# A helical minibinder against a STAS domain

A lone phenylalanine, the only aromatic residue in the site, sits on a loop beside two aspartates. Nearby helices offer a patch of small and hydrophobic side chains, bordered by glutamates and arginines. This surface belongs to our target, a STAS domain-containing protein from Geodermatophilaceae.

Target sequence: MTSPRPLDPAVPGRGEGTTGPAVTTPADPAVLAPGAEIVLTVALPHGSITVDDGVLVLTGDVDTRLCRTWTAQRPPALDVHAVDAREVTFLGSPGLALLAELAEERGTRLPLWATDRAVLRPLRVTGLDRLFDVHRPD

The starting binder has 88 residues: NKEKEKIKLALQFYKLFKLYQSAPESARKDILKQMKQVADLSEDIKKDYDDLFFELLEDKDDDEIDALLTSDDNDDELYDKIIKIKKR

Predicted structure:
């Protein structure tokens, strides 16, 4: 009964409303897009991992919780041909392990875009920059 | 001594990653599995140990950091070197 609001006219004052349930009820959380392209995404307040048109897009704080959530929800076979890390502000150990796993799964050096030192330095220190074709579009 | 344990986890992960890079193909999956296990342990300390690790090494160039990570020293000796660097 604790119905959501806005309470539209839960009661149709004009009577006997047939206002029906909120048609604009949110793109139901479980179904984000009845639409064409399926975008696989995991988003937390400070970071996200998305596969969009074959690109693995990382944003924000790529930490243990984000990577753990992604691992739990990702499909077993992932058709990714590039990585976009240009919006990453922190790349922690779990993110580095995630990228190493991707490189191992694909068996080729995928292009990877990165601009922030917070990403480029961990890539260099770990040697992960040898498993990808790193592009710095500065 | 939680700070020391955090730094040792960071060292273990990065040493495993260097080992992964140089390993023969037949060993890479096992090393990657170990890397993922170490990385997964760090939820409560993930940013703390990465931030402290890079803060301790902020004046080192990449070659110096690489040499430190490929050292034969055990983790306690590496921790002591990092702490001495920070105290400078």
């Amino acid at each position: 009964m604790t119905s959501p609001r806005p309470l539209d006219p839960a009661v149709p004052g004009r009577g006997e409303g047939t206002t029906g349930p909120a048609v604009t009820t949110p793109a139901d959380p479980a179904v984000l897009a009845p639409g064409a392209e399926i975008v696989l995404t995991v988003a937390l307040p400070h970071g996200s991992i998305t596969v969009d048109d074959g690109v693995l897009v990382l944003t924000g704080d790529v930490d243990t919780r984000l990577c753990r959530t992604w691992t739990a929800q990702r499909p077993p076979a992932l058709d990714v041909h590039a990585v976009d890390a240009r919006e990453v502000t922190f790349l922690g150990s779990p993110g580095l392990a995630l990228l190493a796993e991707l490189a191992e799964e694909r068996g080729t050096r995928l292009p990877l875009w990165a601009t922030d030192r917070a990403v480029l330095r961990p890539l260099r220190v770990t040697g992960l920059d040898r498993l990808f074709d790193v592009h710095r579009p500065d | 001594n939680k700070e020391k344990e955090k730094i040792k986890l960071a060292l273990q992960f990065y040493k495993l990653f260097k080992l992964y890079q140089s390993a023969p193909e037949s060993a890479r999956k096992d090393i990657l599995k170990q890397m993922k296990q170490v990385a997964d342990l760090s939820e409560d300390i993930k940013k703390d140990y990465d931030d402290l690790f890079f803060e301790l090494l902020e004046d080192k160039d990449d070659d110096e950091i690489d040499a430190l990570l490929t050292s034969d020293d055990n983790d306690d000796e590496l921790y002591d070197k990092i702490i001495k660097i920070k105290k400078r």

Every structure and binding effect here is a computational prediction, with no laboratory measurement behind it. Each design is built from the running best and compared with it.

## The hydrophobic patch and its rim

Do phenylalanine 13 to glutamate and lysine 36 to alanine make a better, worse or equivalent binder? A worse one, by prediction. The binder's Phe13 rests on target Ser93, Leu96 and Ala97, whereas glutamate reaches only Ser93, with a hydrogen bond. Ala36 gives up a salt bridge to target Glu101, and the pose shifts. Putting a charge on a greasy patch is a plausible cost, though the two substitutions cannot be separated.

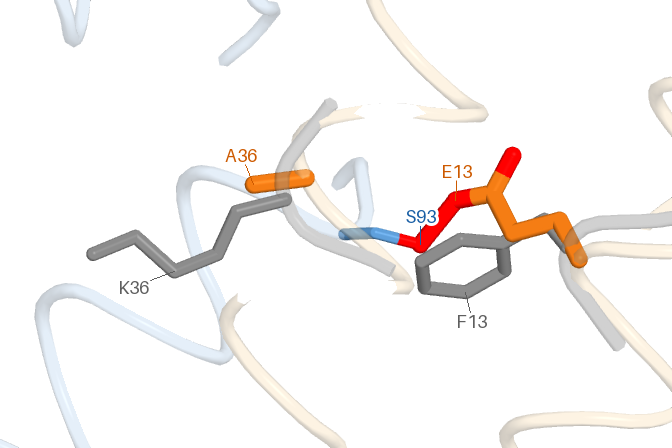
Phenylalanine 13 to glutamate and lysine 36 to alanine by target Ser93, with the old binder overlaid on the new pose, old side chains gray, new ones orange and target residues blue. The close-ups each come from a single predicted structure, whose polar contacts are dashed; the text follows the consensus of the predictions, so the two can differ.

Is binding increased, decreased or unchanged by phenylalanine 17 to methionine with glutamate 25 to serine? Predicted binding increases, and this becomes the running best. Met17 covers the same target residues as the ring did: Leu96, Ala100, Thr126 and Leu128. Position 25 has no steady contact before or after. Flexible methionine may fit the patch more comfortably, but neither substitution is tested alone.

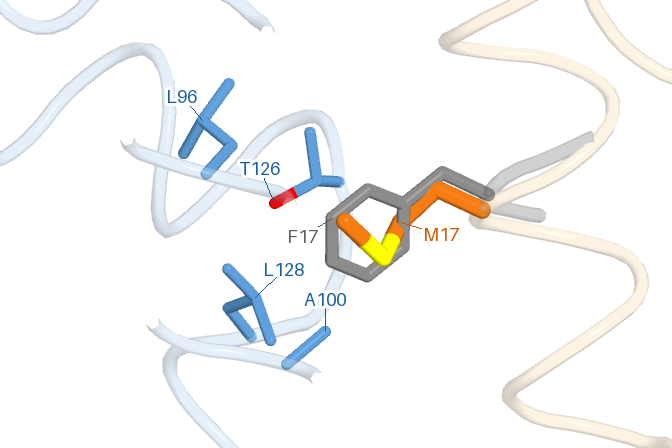
Phenylalanine 17 to methionine, with target Leu96, Ala100, Thr126 and Leu128.

Does tyrosine 20 to phenylalanine help or harm? Neither, really, in the model, so Tyr20 stays. Removing the hydroxyl costs a hydrogen bond to target Glu104, but the ring keeps Leu131 and adds Ala100. The binder's Arg28 also pairs with Glu104, so gains may offset the loss.

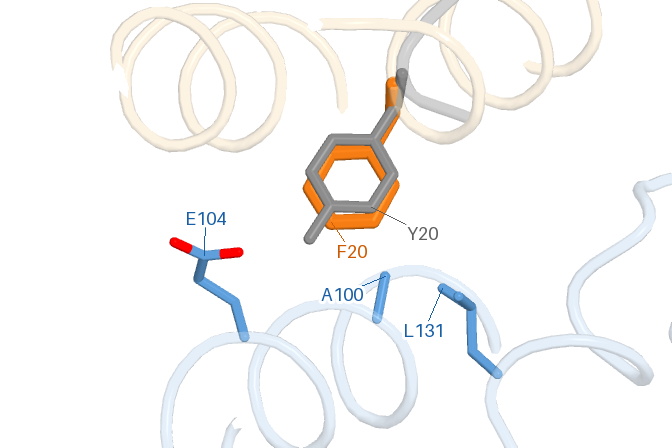
Tyrosine 20 to phenylalanine, with target Ala100, Glu104 and Leu131.

## The acidic loop and the central contacts

Do lysine 47 to arginine and the binder's aspartate 61 to serine leave binding unchanged? No, predicted binding goes up, and both carry forward. Lys47 forms a salt bridge to the target's own Asp61 and leans on Phe90. Arginine keeps both and adds target Asp63, as its broad charged group can span neighboring carboxylates. That is the likelier explanation, since binder position 61 only grazes target Arg124 either way.

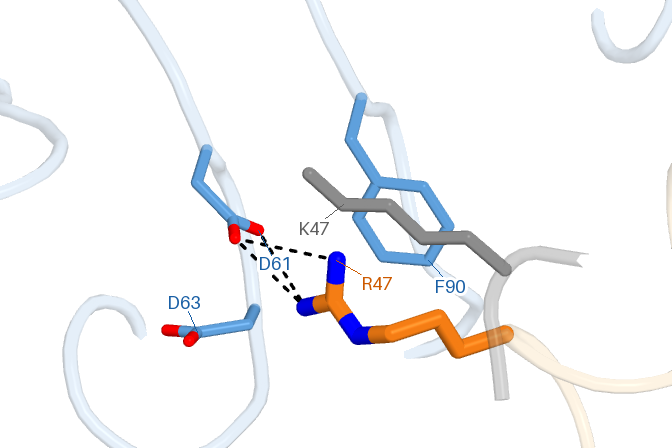
Lysine 47 to arginine, with target Asp61, Asp63 and Phe90.

What's the verdict on alanine 39 to leucine with aspartate 40 to glutamate? Unfavorable, with weaker predicted binding. Leu39 touches target Ser93 and Pro94 just as alanine does, while Glu40 loses the aspartate's salt bridge to target Arg68. The pose shifts, suggesting that the larger side chains fit this spot poorly.

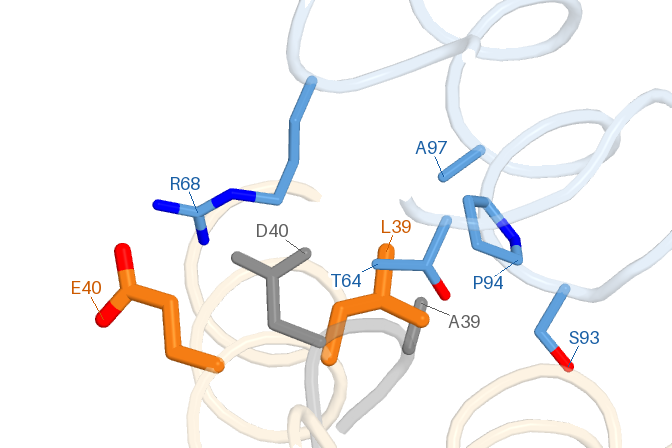
Alanine 39 to leucine and aspartate 40 to glutamate, with target Thr64, Arg68, Ser93, Pro94 and Ala97.

Is the binder better, worse or equivalent with phenylalanine 13 to tyrosine and tyrosine 14 to glutamine? Far worse, the prediction says. In the running best, Phe13 covers target Ser93, Leu96 and Ala97, and Tyr14 lies on Val125 and Thr126. The variant cannot be placed reliably, so its contacts are unknown. Both substitutions add polarity, which may spoil this face.

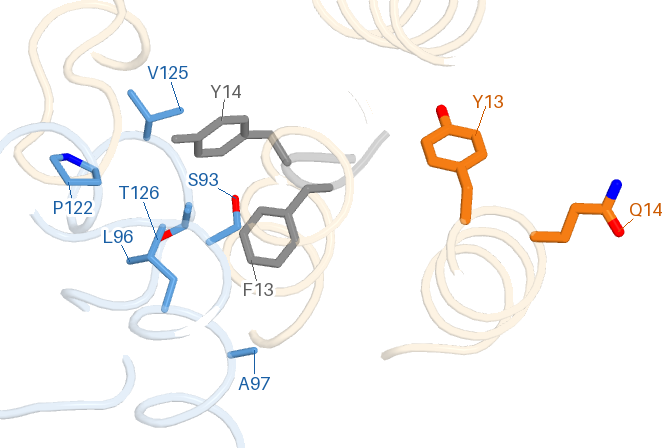
Phenylalanine 13 to tyrosine and tyrosine 14 to glutamine, overlaid on the earlier pose, with target Ser93, Leu96, Ala97, Pro122, Val125 and Thr126.

## Charged contacts around the edge

Do the binder's serine 61 to alanine and aspartate 62 to glutamate increase binding, decrease it or leave it alone? They decrease it sharply in the model. Ser61 only brushes target Arg124, but Asp62 forms a salt bridge with it, and neither replacement holds a contact. The binder's Lys60 also loses its backbone hydrogen bond to Arg124. Keeping the charge is apparently not enough where the loop meets the third helix.

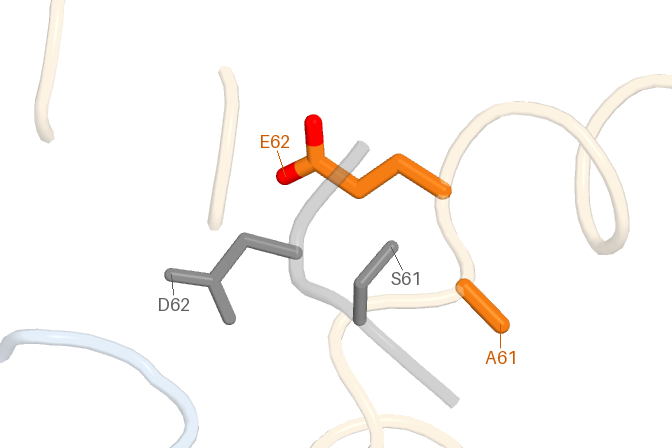
Serine 61 to alanine and aspartate 62 to glutamate, with the old binder overlaid on the new pose and no target residue near enough to draw.

Do lysine 36 to glycine and arginine 47 to lysine help or harm? They harm predicted binding greatly. Lys47 keeps target Asp61 and Phe90 but lets go of Asp63, and Gly36 has no contact with Glu101. Glycine also tends to loosen helices, so either substitution could contribute.

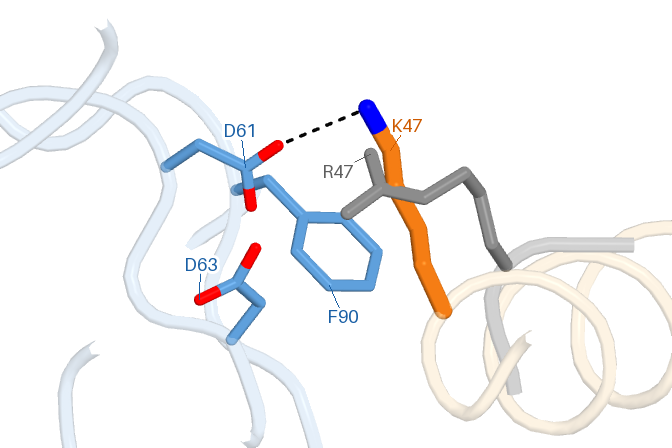
Arginine 47 to lysine, with target Asp61, Asp63 and Phe90.

Is binding unchanged by lysine 18 to glutamine with glutamate 55 to methionine? No, it is predicted to fall steeply. Gln18 keeps the hydrogen bond to target Val125's backbone and removes a positive charge near Arg130, but stops packing against Thr126. Met55 loses a glancing contact with target Arg121. Binder Leu57 and Lys60 also slip off Val125 and Arg124, though these losses only partly explain so large a drop.

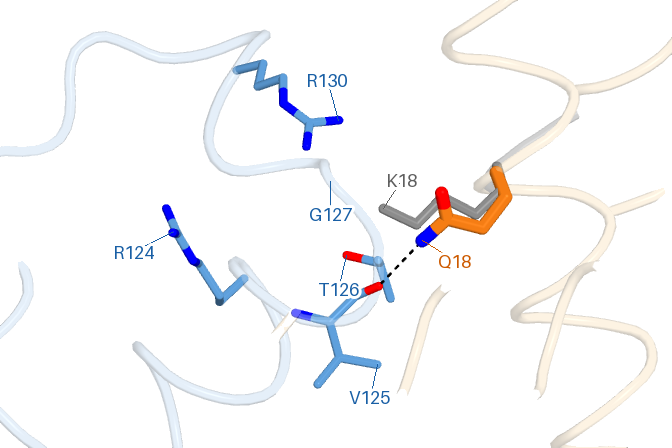
Lysine 18 to glutamine, with target Arg124, Val125, Thr126, Gly127 and Arg130.

What's the verdict on aspartate 51 to glutamate? Unfavorable, with weaker computed binding. The binder's Asp51 just grazes target Arg121, while the longer glutamate lies against Phe90. An acid gains little from an aromatic face, but the contacts give no clear cause.

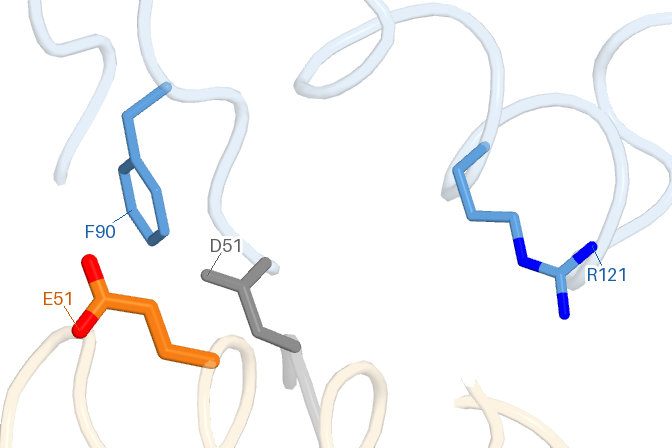
Aspartate 51 to glutamate, with target Phe90 and Arg121.

Do glutamate 58 to tyrosine and lysine 60 to tryptophan give a better, worse or equivalent binder? A much worse one, as modeled. The binder's Glu58 pairs with target Arg117 and Arg121, and Lys60 makes its backbone hydrogen bond to Arg124. The aromatics replace these with backbone hydrogen bonds to Arg121, probably a poor trade on so positive a surface.

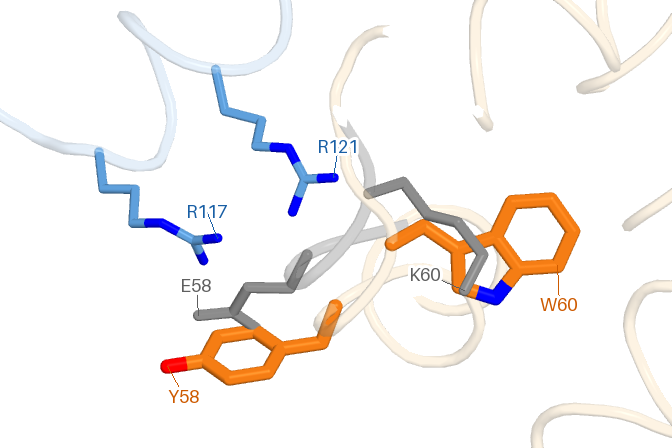
Glutamate 58 to tyrosine and lysine 60 to tryptophan by target Arg117 and Arg121, with the old binder overlaid on the new pose.

## Packing and charge across the helices

Does binding rise, fall or hold with tyrosine 20 to phenylalanine and lysine 46 to methionine? It is predicted to rise, giving a new running best. Phe20 trades the hydrogen bond to target Glu104 for packing against it and Ala100, and keeps Leu131. Met46 lacks the lysine's steady contact with target Ser93. Since Phe20 alone was neutral in an earlier design, Met46 or the combination may be responsible, although its contacts do not show how.

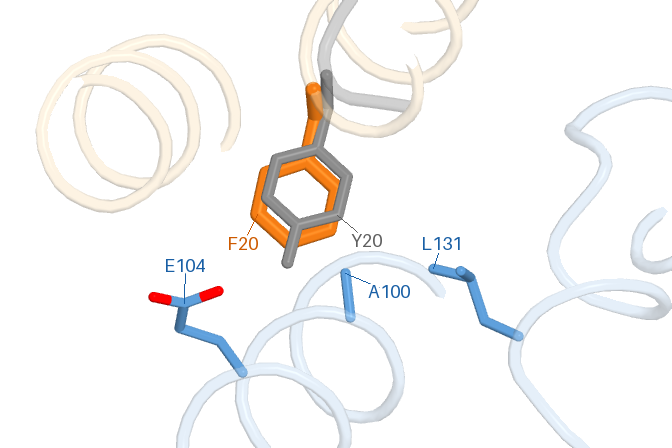
Tyrosine 20 to phenylalanine, with target Ala100, Glu104 and Leu131.

Does leucine 69 to glutamate help or harm? It does considerable harm to predicted binding. Leu69, in the binder's third helix, only skims target Val125, and glutamate makes no steady contact. Yet binder Ile65 leaves Val125, and Glu58 and Lys60 lose backbone hydrogen bonds to Arg124. The leucine may be holding these neighbors in place.

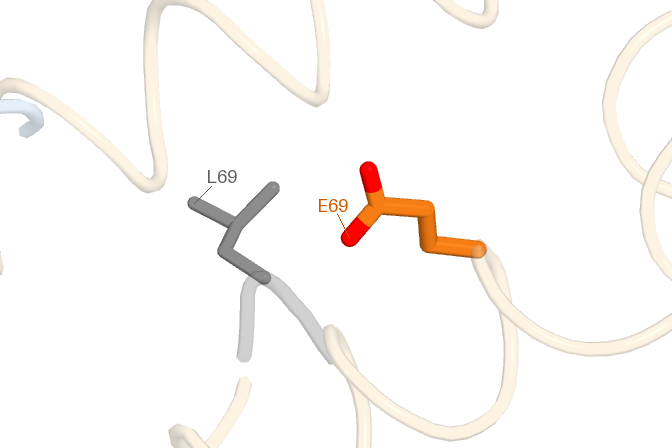
Leucine 69 to glutamate, with the old binder overlaid on the new pose and no target residue near enough to draw.

Do arginine 47 to tyrosine and aspartate 51 to proline leave binding as it is? No, modeled binding drops a long way. Tyr47 abandons target Asp61, Asp63 and Phe90, while Pro51 loses a backbone hydrogen bond to Arg121. Proline may also distort the second helix, and even the first helix sheds contacts.

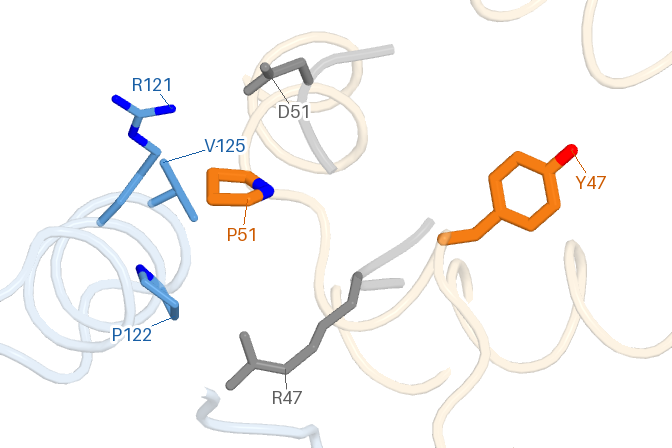
Arginine 47 to tyrosine and aspartate 51 to proline by target Arg121, Pro122 and Val125, with the old binder overlaid on the new pose.

What's the verdict on lysine 36 to glutamate? Favorable: predicted binding improves, and the substitution is kept. A salt bridge to target Glu101 becomes two acids side by side, so the local contacts do not explain the gain. Elsewhere, binder Asp51 forms a salt bridge with Arg121, perhaps reflecting a small resettling. The lysine's bridge appears dispensable, so its loss is a doubtful explanation for the earlier alanine and glycine results.

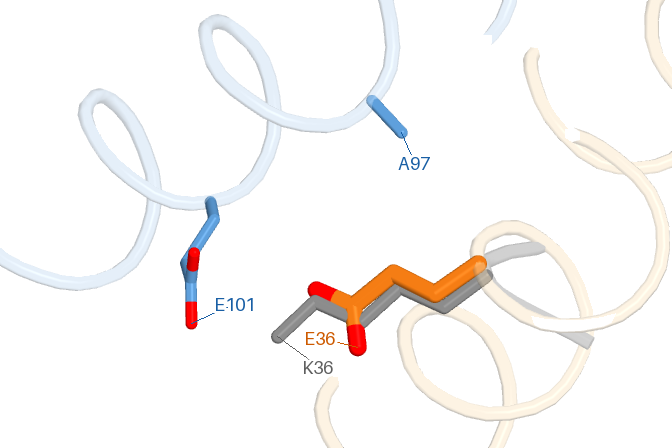
Lysine 36 to glutamate, with target Ala97 and Glu101.

On this background, is aspartate 51 to glutamate better, worse or equivalent? Worse, by prediction. Both acids form a salt bridge with target Arg121, so the contacts leave the difference unexplained. The shorter side chain is preferred on both backgrounds tested.

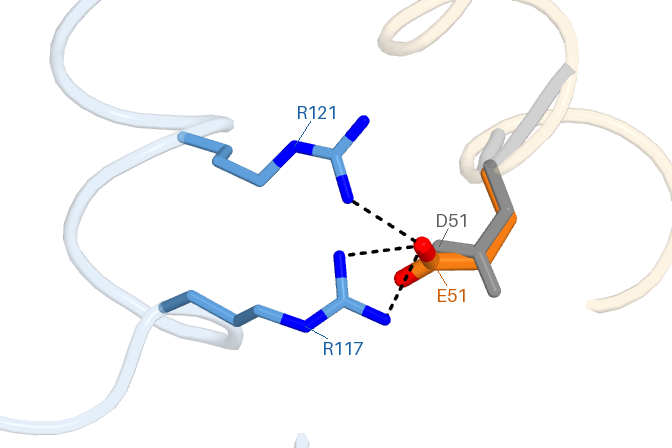
Aspartate 51 to glutamate, with target Arg117 and Arg121.

## What this target wants

The best design overall carries Met17, Phe20, Ser25, Glu36, Met46, Arg47 and Ser61. It is predicted to bind far better than the start, with a confidently modeled interface.

Final sequence: NKEKEKIKLALQFYKLMKLFQSAPSSARKDILKQMEQVADLSEDIMRDYDDLFFELLEDKSDDEIDALLTSDDNDDELYDKIIKIKKR

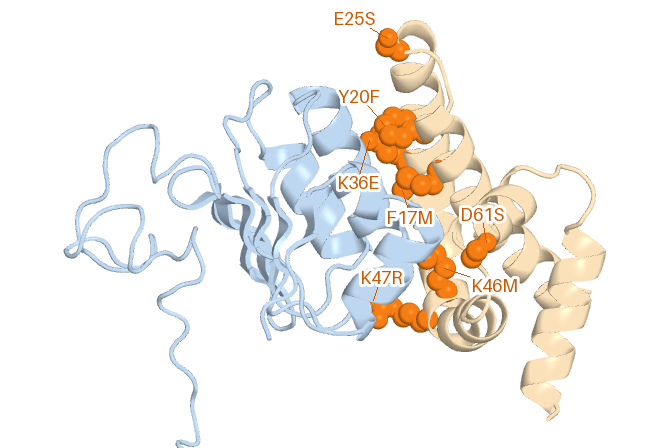
The final complex, with the target pale blue, the binder pale orange and side chains that differ from the start as orange spheres.

The predictions favor a hydrophobic center. Binder Phe13, Met17 and Phe20 cover the patch around target Leu96 and Ala100, while Tyr14, Phe53, Phe54 and Leu57 gather around Val125. Small Ala39 sits against Ser93 and Pro94, and Met46 reaches Gly92 and Ser93 in the final model.

At the edges, they favor binder Arg47 beside the target's acidic loop and Phe90. Acids face the target's arginines: Asp40 at Arg68, Asp51 and Glu58 at Arg121, and Asp62 at Arg124. Position 36 prefers glutamate to lysine despite neighboring Glu101.

They disfavor glutamate at binder positions 51 and 69. Judging from paired substitutions, it also seems best to keep Lys18 and to avoid added polarity at 13 and 14, longer acids at 40 and 62, aromatics at 47, 58 and 60, and glycine or proline within the second helix.